# Notebook: a nanobody against a DUF2255 family protein

## The surface under the binder

The target is a DUF2255 family protein from a Chloroflexota bacterium. The binder, a nanobody, covers a greasy patch on the target's β-strands, a short loop beside it, and one face of a neighbouring helix that carries positive charge. Both the structures and the binding outcomes below come from computation, not measurement, and could be wrong.

Target sequence: MEIETVSRDGVVHRTIIWIVADDRDAHVRSVRGARGRWYRELRDRPEGALILAGNRVPVRGVAASDAASIELVSDLLRAKYGHRSAASTESMLTPETLPTTLRLEPA

Starting nanobody: QVQLQESGGGLVQAGGSLTLSCAVSGLIHSIDVVGWFRQAPGKEREFVAAIFSIFGITYYTDSVKGRFTISRDNAKNTVFLQMNSLKPEDTAVYYCAAITDSLGARGTRPRDYDYWGQGTQVTVSS

Residues are numbered sequentially along each chain as shown.

In the starting model, CDR2 of the binder did most of the work. Its F55 lay against the target's A26, L50, V57, V59, L104 and P106, while its I54 filled a space between M1, I19, A26 and L52. Binder F52 touched A53, I57 touched V57, and Y59 hydrogen-bonded to N55. In CDR1, D32 formed a salt bridge with K80 on the target's helix, with L27 and H29 resting on H83 and A79 nearby. In CDR3, L103 sat on I16. Framework residue N74 hydrogen-bonded to D23. This design was the first parent.

## CDR2 over the hydrophobic strands

Step 1 combined F52->L and I54->L in CDR2 with A105->I in CDR3. Our model suggests that this set hinders recognition of the target, so the parent stayed. L52 moved from the target's A53 to its L52, and L54 exchanged A26 for A21. I105 gained a backbone-to-backbone hydrogen bond with G54, but the unchanged F55 lost L50. Leucine's different branching may have fitted the I54 site less well.

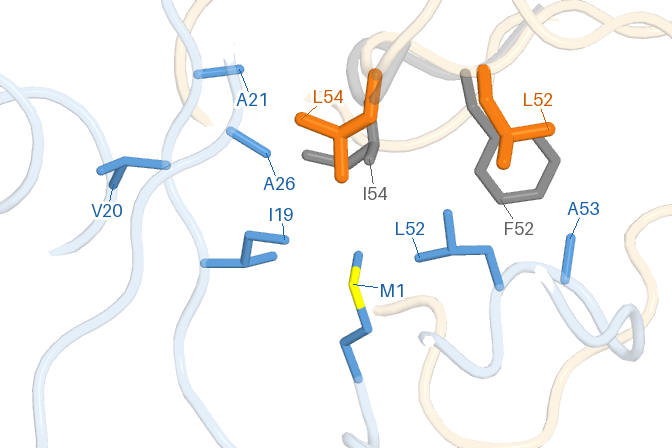
Close-up of I54->L and F52->L near target residues M1, I19, A21, A26, L52 and A53, with the old side chains gray, the new ones orange and the target's residues blue. In every panel, a dashed line is a polar contact in that particular model; a bond that most other predictions lack is treated as absent in the text.

Step 2 combined L27->M in CDR1 with F52->N and F55->Y in CDR2. The triple variant probably binds far less strongly, and it was dropped. The model gave no placement reliable enough to read new contacts from. What was at stake was L27's contact with H83, F52's with A53, and F55's broad hydrophobic contact. Polar asparagine is a plausible liability on so greasy a surface.

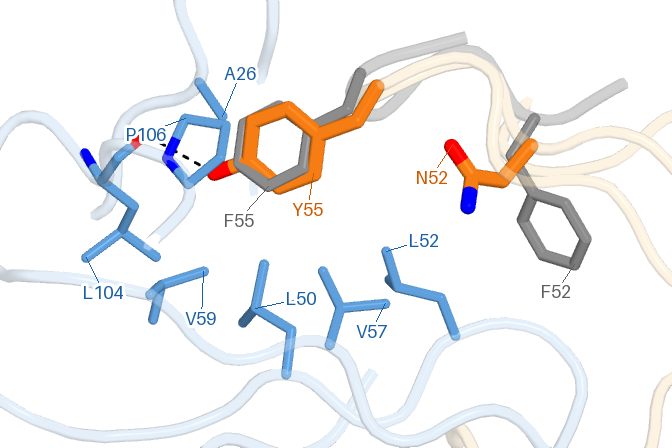
Close-up of F55->Y and F52->N near target residues A26, L50, L52, V57, V59, L104 and P106.

Step 3 combined F55->I in CDR2 with T100->R and R106->Y in CDR3. This variant is predicted to bind the target much worse, and the parent was kept. Again the modelled pose was too uncertain to interpret. In the parent, T100 and R106 made only slight contact, with R84 and A53 respectively, whereas F55 spanned six target residues. Isoleucine is smaller than phenylalanine and has no ring, so it may have covered that patch poorly.

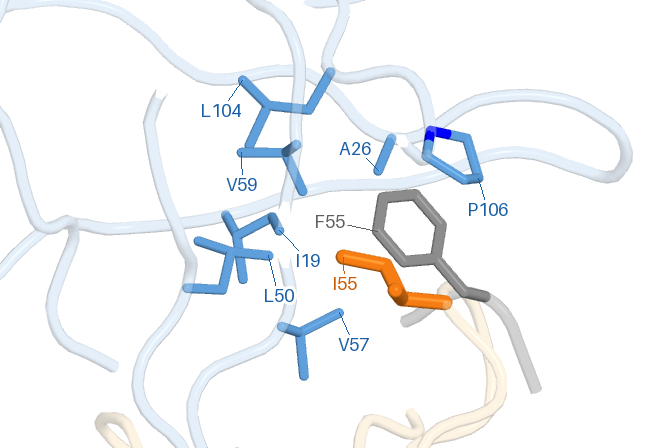
Close-up of F55->I near target residues I19, A26, L50, V57, V59, L104 and P106.

Step 4 combined I57->G in CDR2 with T100->I in CDR3. The double variant is expected to show far weaker binding than the parent, which remained in place. G57 lost the contact with V57, while I100 grazed R84 much as T100 had. Elsewhere, H29 came away from A79 and N74 lost its hydrogen bond to D23. Glycine has no side chain with which to cover V57, which probably contributed.

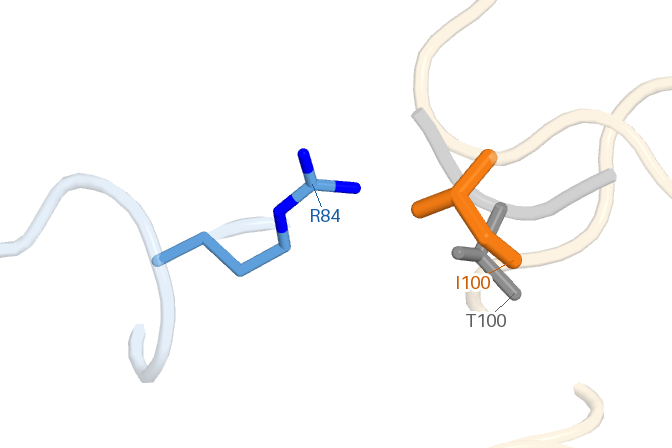
Close-up of T100->I near target residue R84.

## The CDR1 acid and the middle of CDR2

Step 5 combined D32->E in CDR1 with I57->Y in CDR2. If the parent is given both, it will likely bind the target better, and the pair was carried forward as the new parent. E32 kept the salt bridge with K80 and also lay against that lysine. Y57 kept V57 and added the target's L52. Longer side chains that retain the charge and the greasy contact may explain the gain, though the two were never separated.

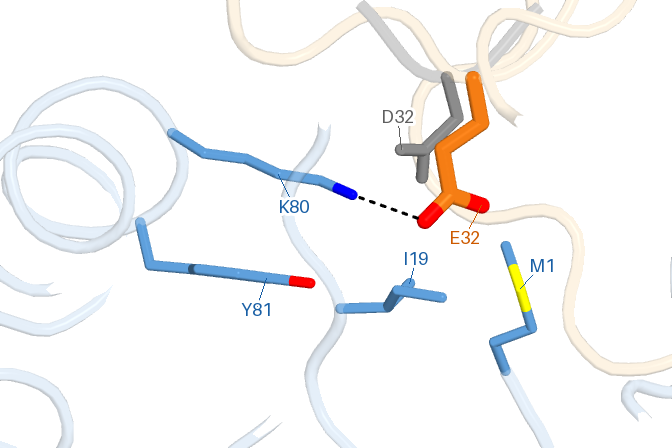
Close-up of D32->E near target residues M1, I19, K80 and Y81.

Step 6 combined S30->H in CDR1 with F52->G and I54->Y in CDR2. Our model suggests that the trio strongly hinders recognition of the target, and the parent was unchanged. There were gains: H30's side chain hydrogen-bonded to the backbone of K80, and Y54 hydrogen-bonded to K80. But Y54 gave up A26 and L52, G52 only grazed the target's L52, and L27 and H29 lost H83 and A79. Tyrosine's bulk and polarity may suit the I54 site poorly.

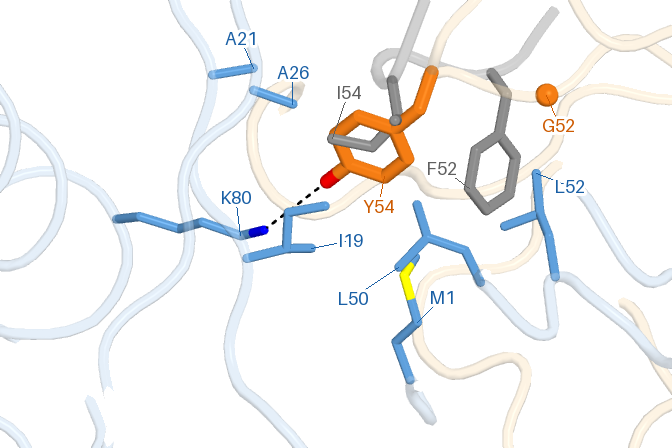
Close-up of I54->Y and F52->G near target residues M1, I19, A21, A26, L50, L52 and K80.

Step 7 combined F52->I and I54->M, both in CDR2. The double variant probably binds far less strongly, and it was set aside. I52 kept the target's L52 but lost A53. M54 held on to M1, I19 and L52, trading A26 for A21, and E32 gained M1. These modest shifts do not account for so large a predicted loss.

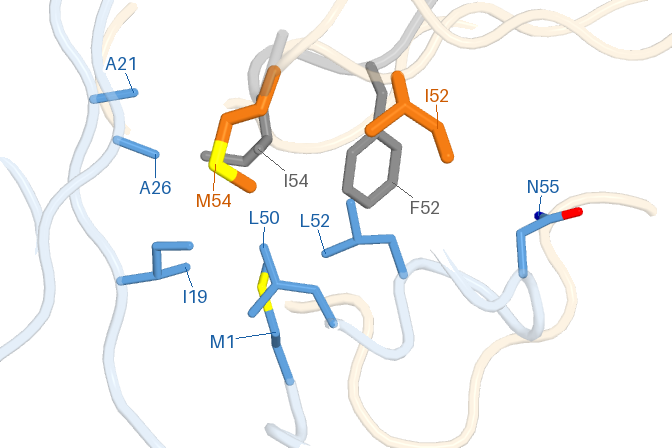
Close-up of I54->M and F52->I near target residues M1, I19, A21, A26, L50, L52 and N55.

Step 8 combined H29->Y in CDR1 with F52->L in CDR2. This variant is predicted to bind the target about as well, and the parent was retained. Y29 kept A79 and added L76. L52 gave up A53 for N55, while I54 swapped A26 for L50. Y59 and S102 also picked up N55 and A53. The exchanges may simply have balanced out.

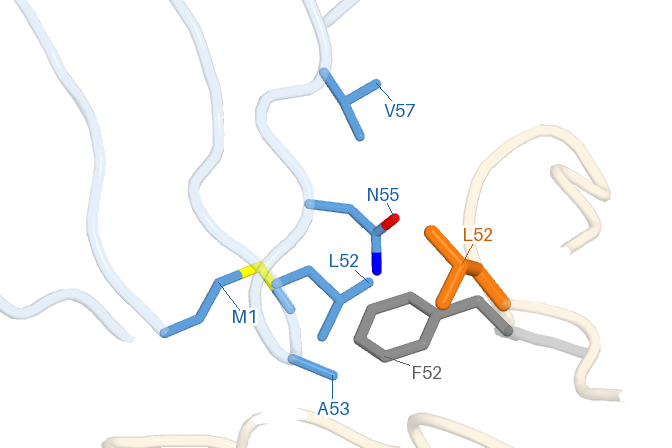
Close-up of F52->L near target residues M1, L52, A53, N55 and V57.

## CDR2 and CDR3 around A53

Step 9 combined I54->R and F55->H in CDR2 with G107->D in CDR3. The triple variant is expected to show far weaker binding than the parent, which stood. No dependable pose emerged, so its contacts cannot be described. I54 and F55 had both rested against hydrophobic residues, and a charged arginine is likely a poor replacement there.

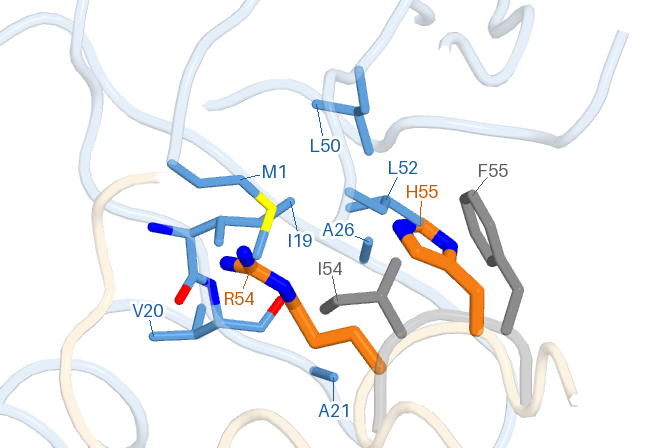
Close-up of F55->H and I54->R, laid onto the earlier design's pose, near target residues M1, I19, A21, A26, L50 and L52.

Step 10 combined F52->L in CDR2 with R106->L and G107->M in CDR3. If the parent is given all three, it will likely bind the target better, and they were carried forward. L52 kept the target's L52 without A53. L106 made the same light contact with A53 and G54 as R106 had, while M107 formed a backbone-to-backbone hydrogen bond with A53. H29, Y59 and S102 gained K80, N55 and L52. That added bond may have helped, but no single substitution can be credited.

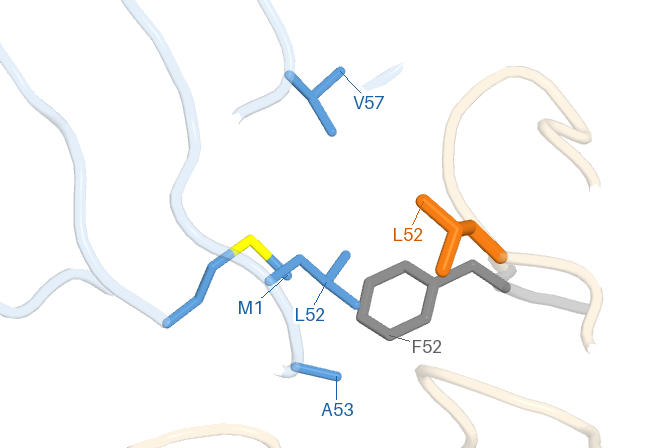
Close-up of F52->L near target residues M1, L52, A53 and V57.

Step 11 combined F55->V in CDR2 with L106->V in CDR3. Our model suggests that the pair hinders recognition of the target, so the parent was kept. F55 had covered A26, V57, V59, L104, E105 and P106; V55 touched only the target's L52. I54 also lost A26 and L52, gaining A21. Valine is probably too small to replace the phenyl ring.

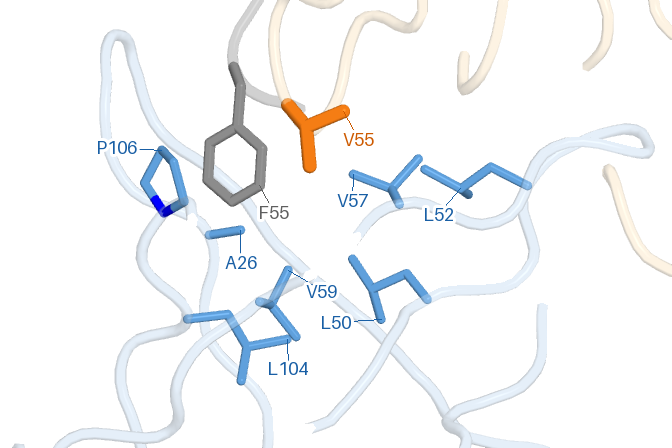
Close-up of F55->V near target residues A26, L50, L52, V57, V59, L104 and P106.

## N55 and the edge near I16

Step 12 combined Y59->P in CDR2 with I99->F in CDR3. The double variant probably binds far less strongly, and it went no further. F99 made a firmer contact with A53 than I99 had, but P59 lost N55 altogether, and H29 lost K80. Proline's small, nonpolar side chain may have left N55 without a partner.

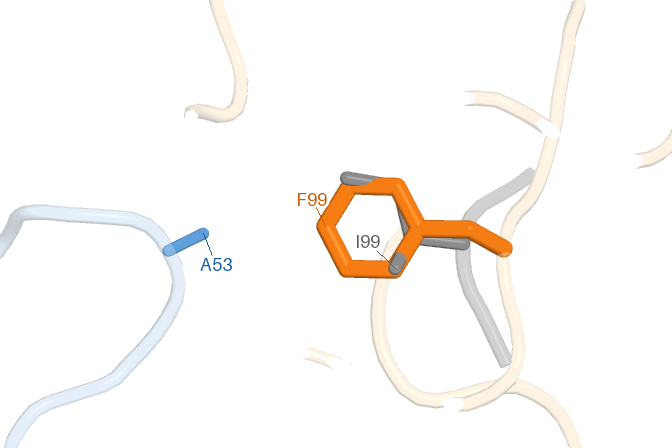
Close-up of I99->F near target residue A53.

Step 13 combined S53->N in CDR2 with T100->K and L103->G in CDR3. This variant is predicted to bind the target much worse, and the parent held. L103 had rested on E2 and I16; G103 only brushed M1. K100 lay along R84, in place of the hydrogen bond from T100's backbone, and N53 changed little. New hydrogen bonds from D101 and S102 did not rescue the prediction. The missing leucine side chain is a likely part of the loss.

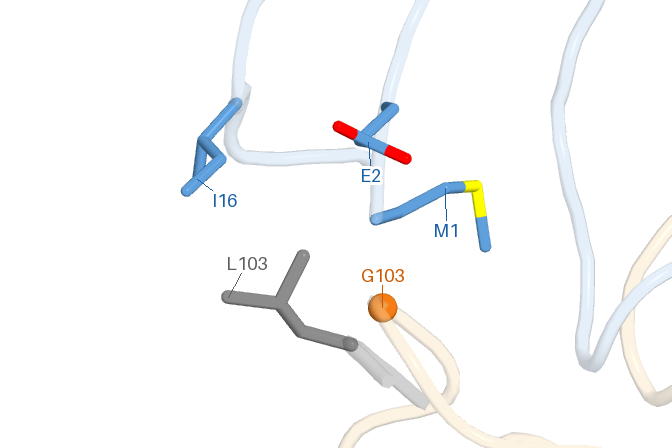
Close-up of L103->G near target residues M1, E2 and I16.

## The hydrophobic patch and its border

Step 14 combined L52->F and F55->Y, both in CDR2. The double variant is expected to show weaker binding than the parent, which stayed. F52 regained A53 alongside the target's L52. Y55 kept A26, V57, V59 and P106, and its side chain hydrogen-bonded to the backbone of L104, though E105 was lost. H29 and S102 lost K80 and L52. The contacts give no clear reason for the result.

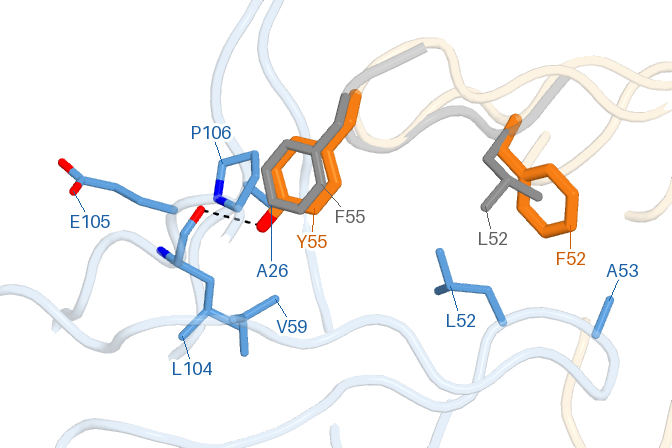
Close-up of F55->Y and L52->F near target residues A26, L52, A53, V59, L104, E105 and P106.

Step 15 combined S30->P in CDR1, I54->L in CDR2 and L106->F in CDR3. If the parent is given these three, it will likely bind the target much worse, so none was kept. L54 retained L50 and L52 but lost I19 and A26. F106 gained G54, P30 touched nothing steadily, and L27, H29 and F55 lost H83, K80 and L104. As in step 1, leucine's shape may have suited the I54 site less well.

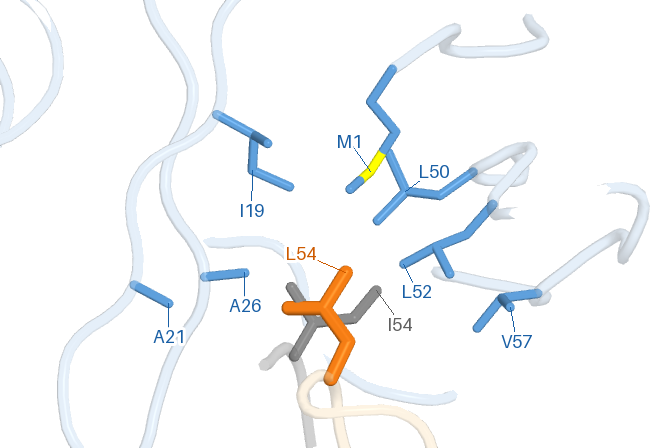
Close-up of I54->L near target residues M1, I19, A21, A26, L50, L52 and V57.

Step 16 combined T58->P and Y59->R, both in CDR2. Our model suggests that the pair enhances recognition of the target, and it became the new parent. R59 hydrogen-bonded to N55, where Y59 had only lain against it. P58, like T58, had no steady contact. E32, V33 and L52 gained M1, L52 and N55, while S102 lost L52. Arginine's polar end probably suits N55, though any effect of proline remains unseparated.

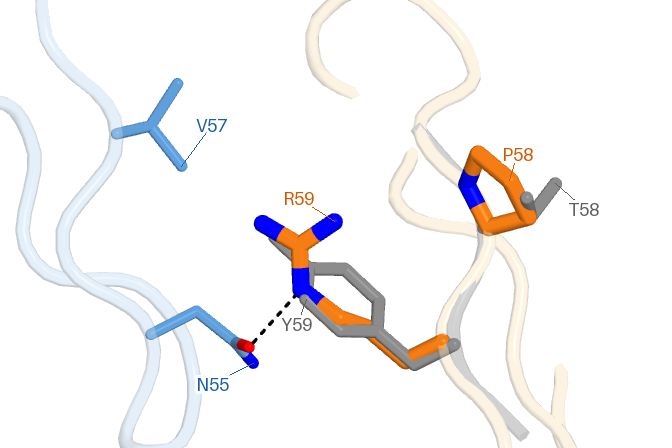
Close-up of Y59->R and T58->P near target residues N55 and V57.

## The final complex

The last parent was the best design overall, and its predicted binding is far better than the start's. It carries D32->E, F52->L, I57->Y, T58->P, Y59->R, R106->L and G107->M.

Final nanobody: QVQLQESGGGLVQAGGSLTLSCAVSGLIHSIEVVGWFRQAPGKEREFVAAILSIFGYPRYTDSVKGRFTISRDNAKNTVFLQMNSLKPEDTAVYYCAAITDSLGALMTRPRDYDYWGQGTQVTVSS

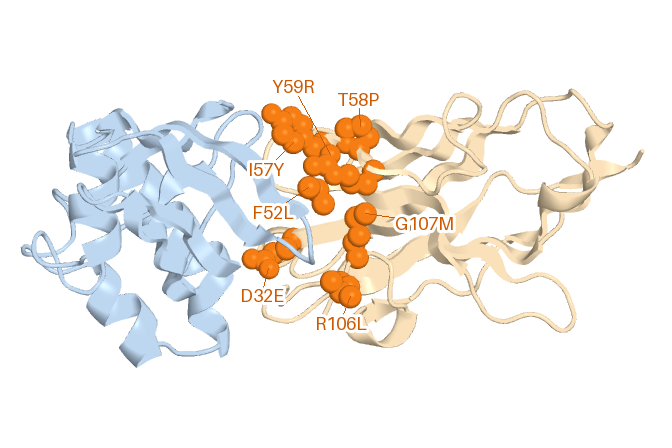
The whole final complex, with the target pale blue, the binder pale orange and the side chains that differ from the start shown as orange spheres.

## What this target wants from a binder

The predictions favor a greasy CDR2 centred on F55 and I54. At 55, a phenylalanine covers V57, V59, L104 and P106; tyrosine, isoleucine, histidine and valine all appeared in variants predicted to be weaker. At 54, isoleucine sits among M1, I19, A26 and L52, and sets containing leucine, methionine, tyrosine or arginine there were all predicted to fare worse. Every one of these changes came with others, so the pattern is suggestive, not proof.

At 52, the predictions tolerate phenylalanine or leucine facing the target's L52; asparagine, glycine and isoleucine appeared only in sets predicted to bind much worse. At 57, a side chain that covers V57 seems useful: tyrosine came with a predicted gain, glycine with a large predicted loss.

Around this core, the favored partners are polar or charged. An acid at 32 pairs with K80, with glutamate in the improved design. Arginine at 59 can hydrogen-bond to N55, while proline there came with a large predicted loss. In CDR3, leucine at 103 appears worth keeping against E2 and I16, and the backbone at 105 and 107 can bond with G54 and A53.

What the predictions advise against is charge or polarity in the hydrophobic centre, and side chains cut back to glycine where they cover the target.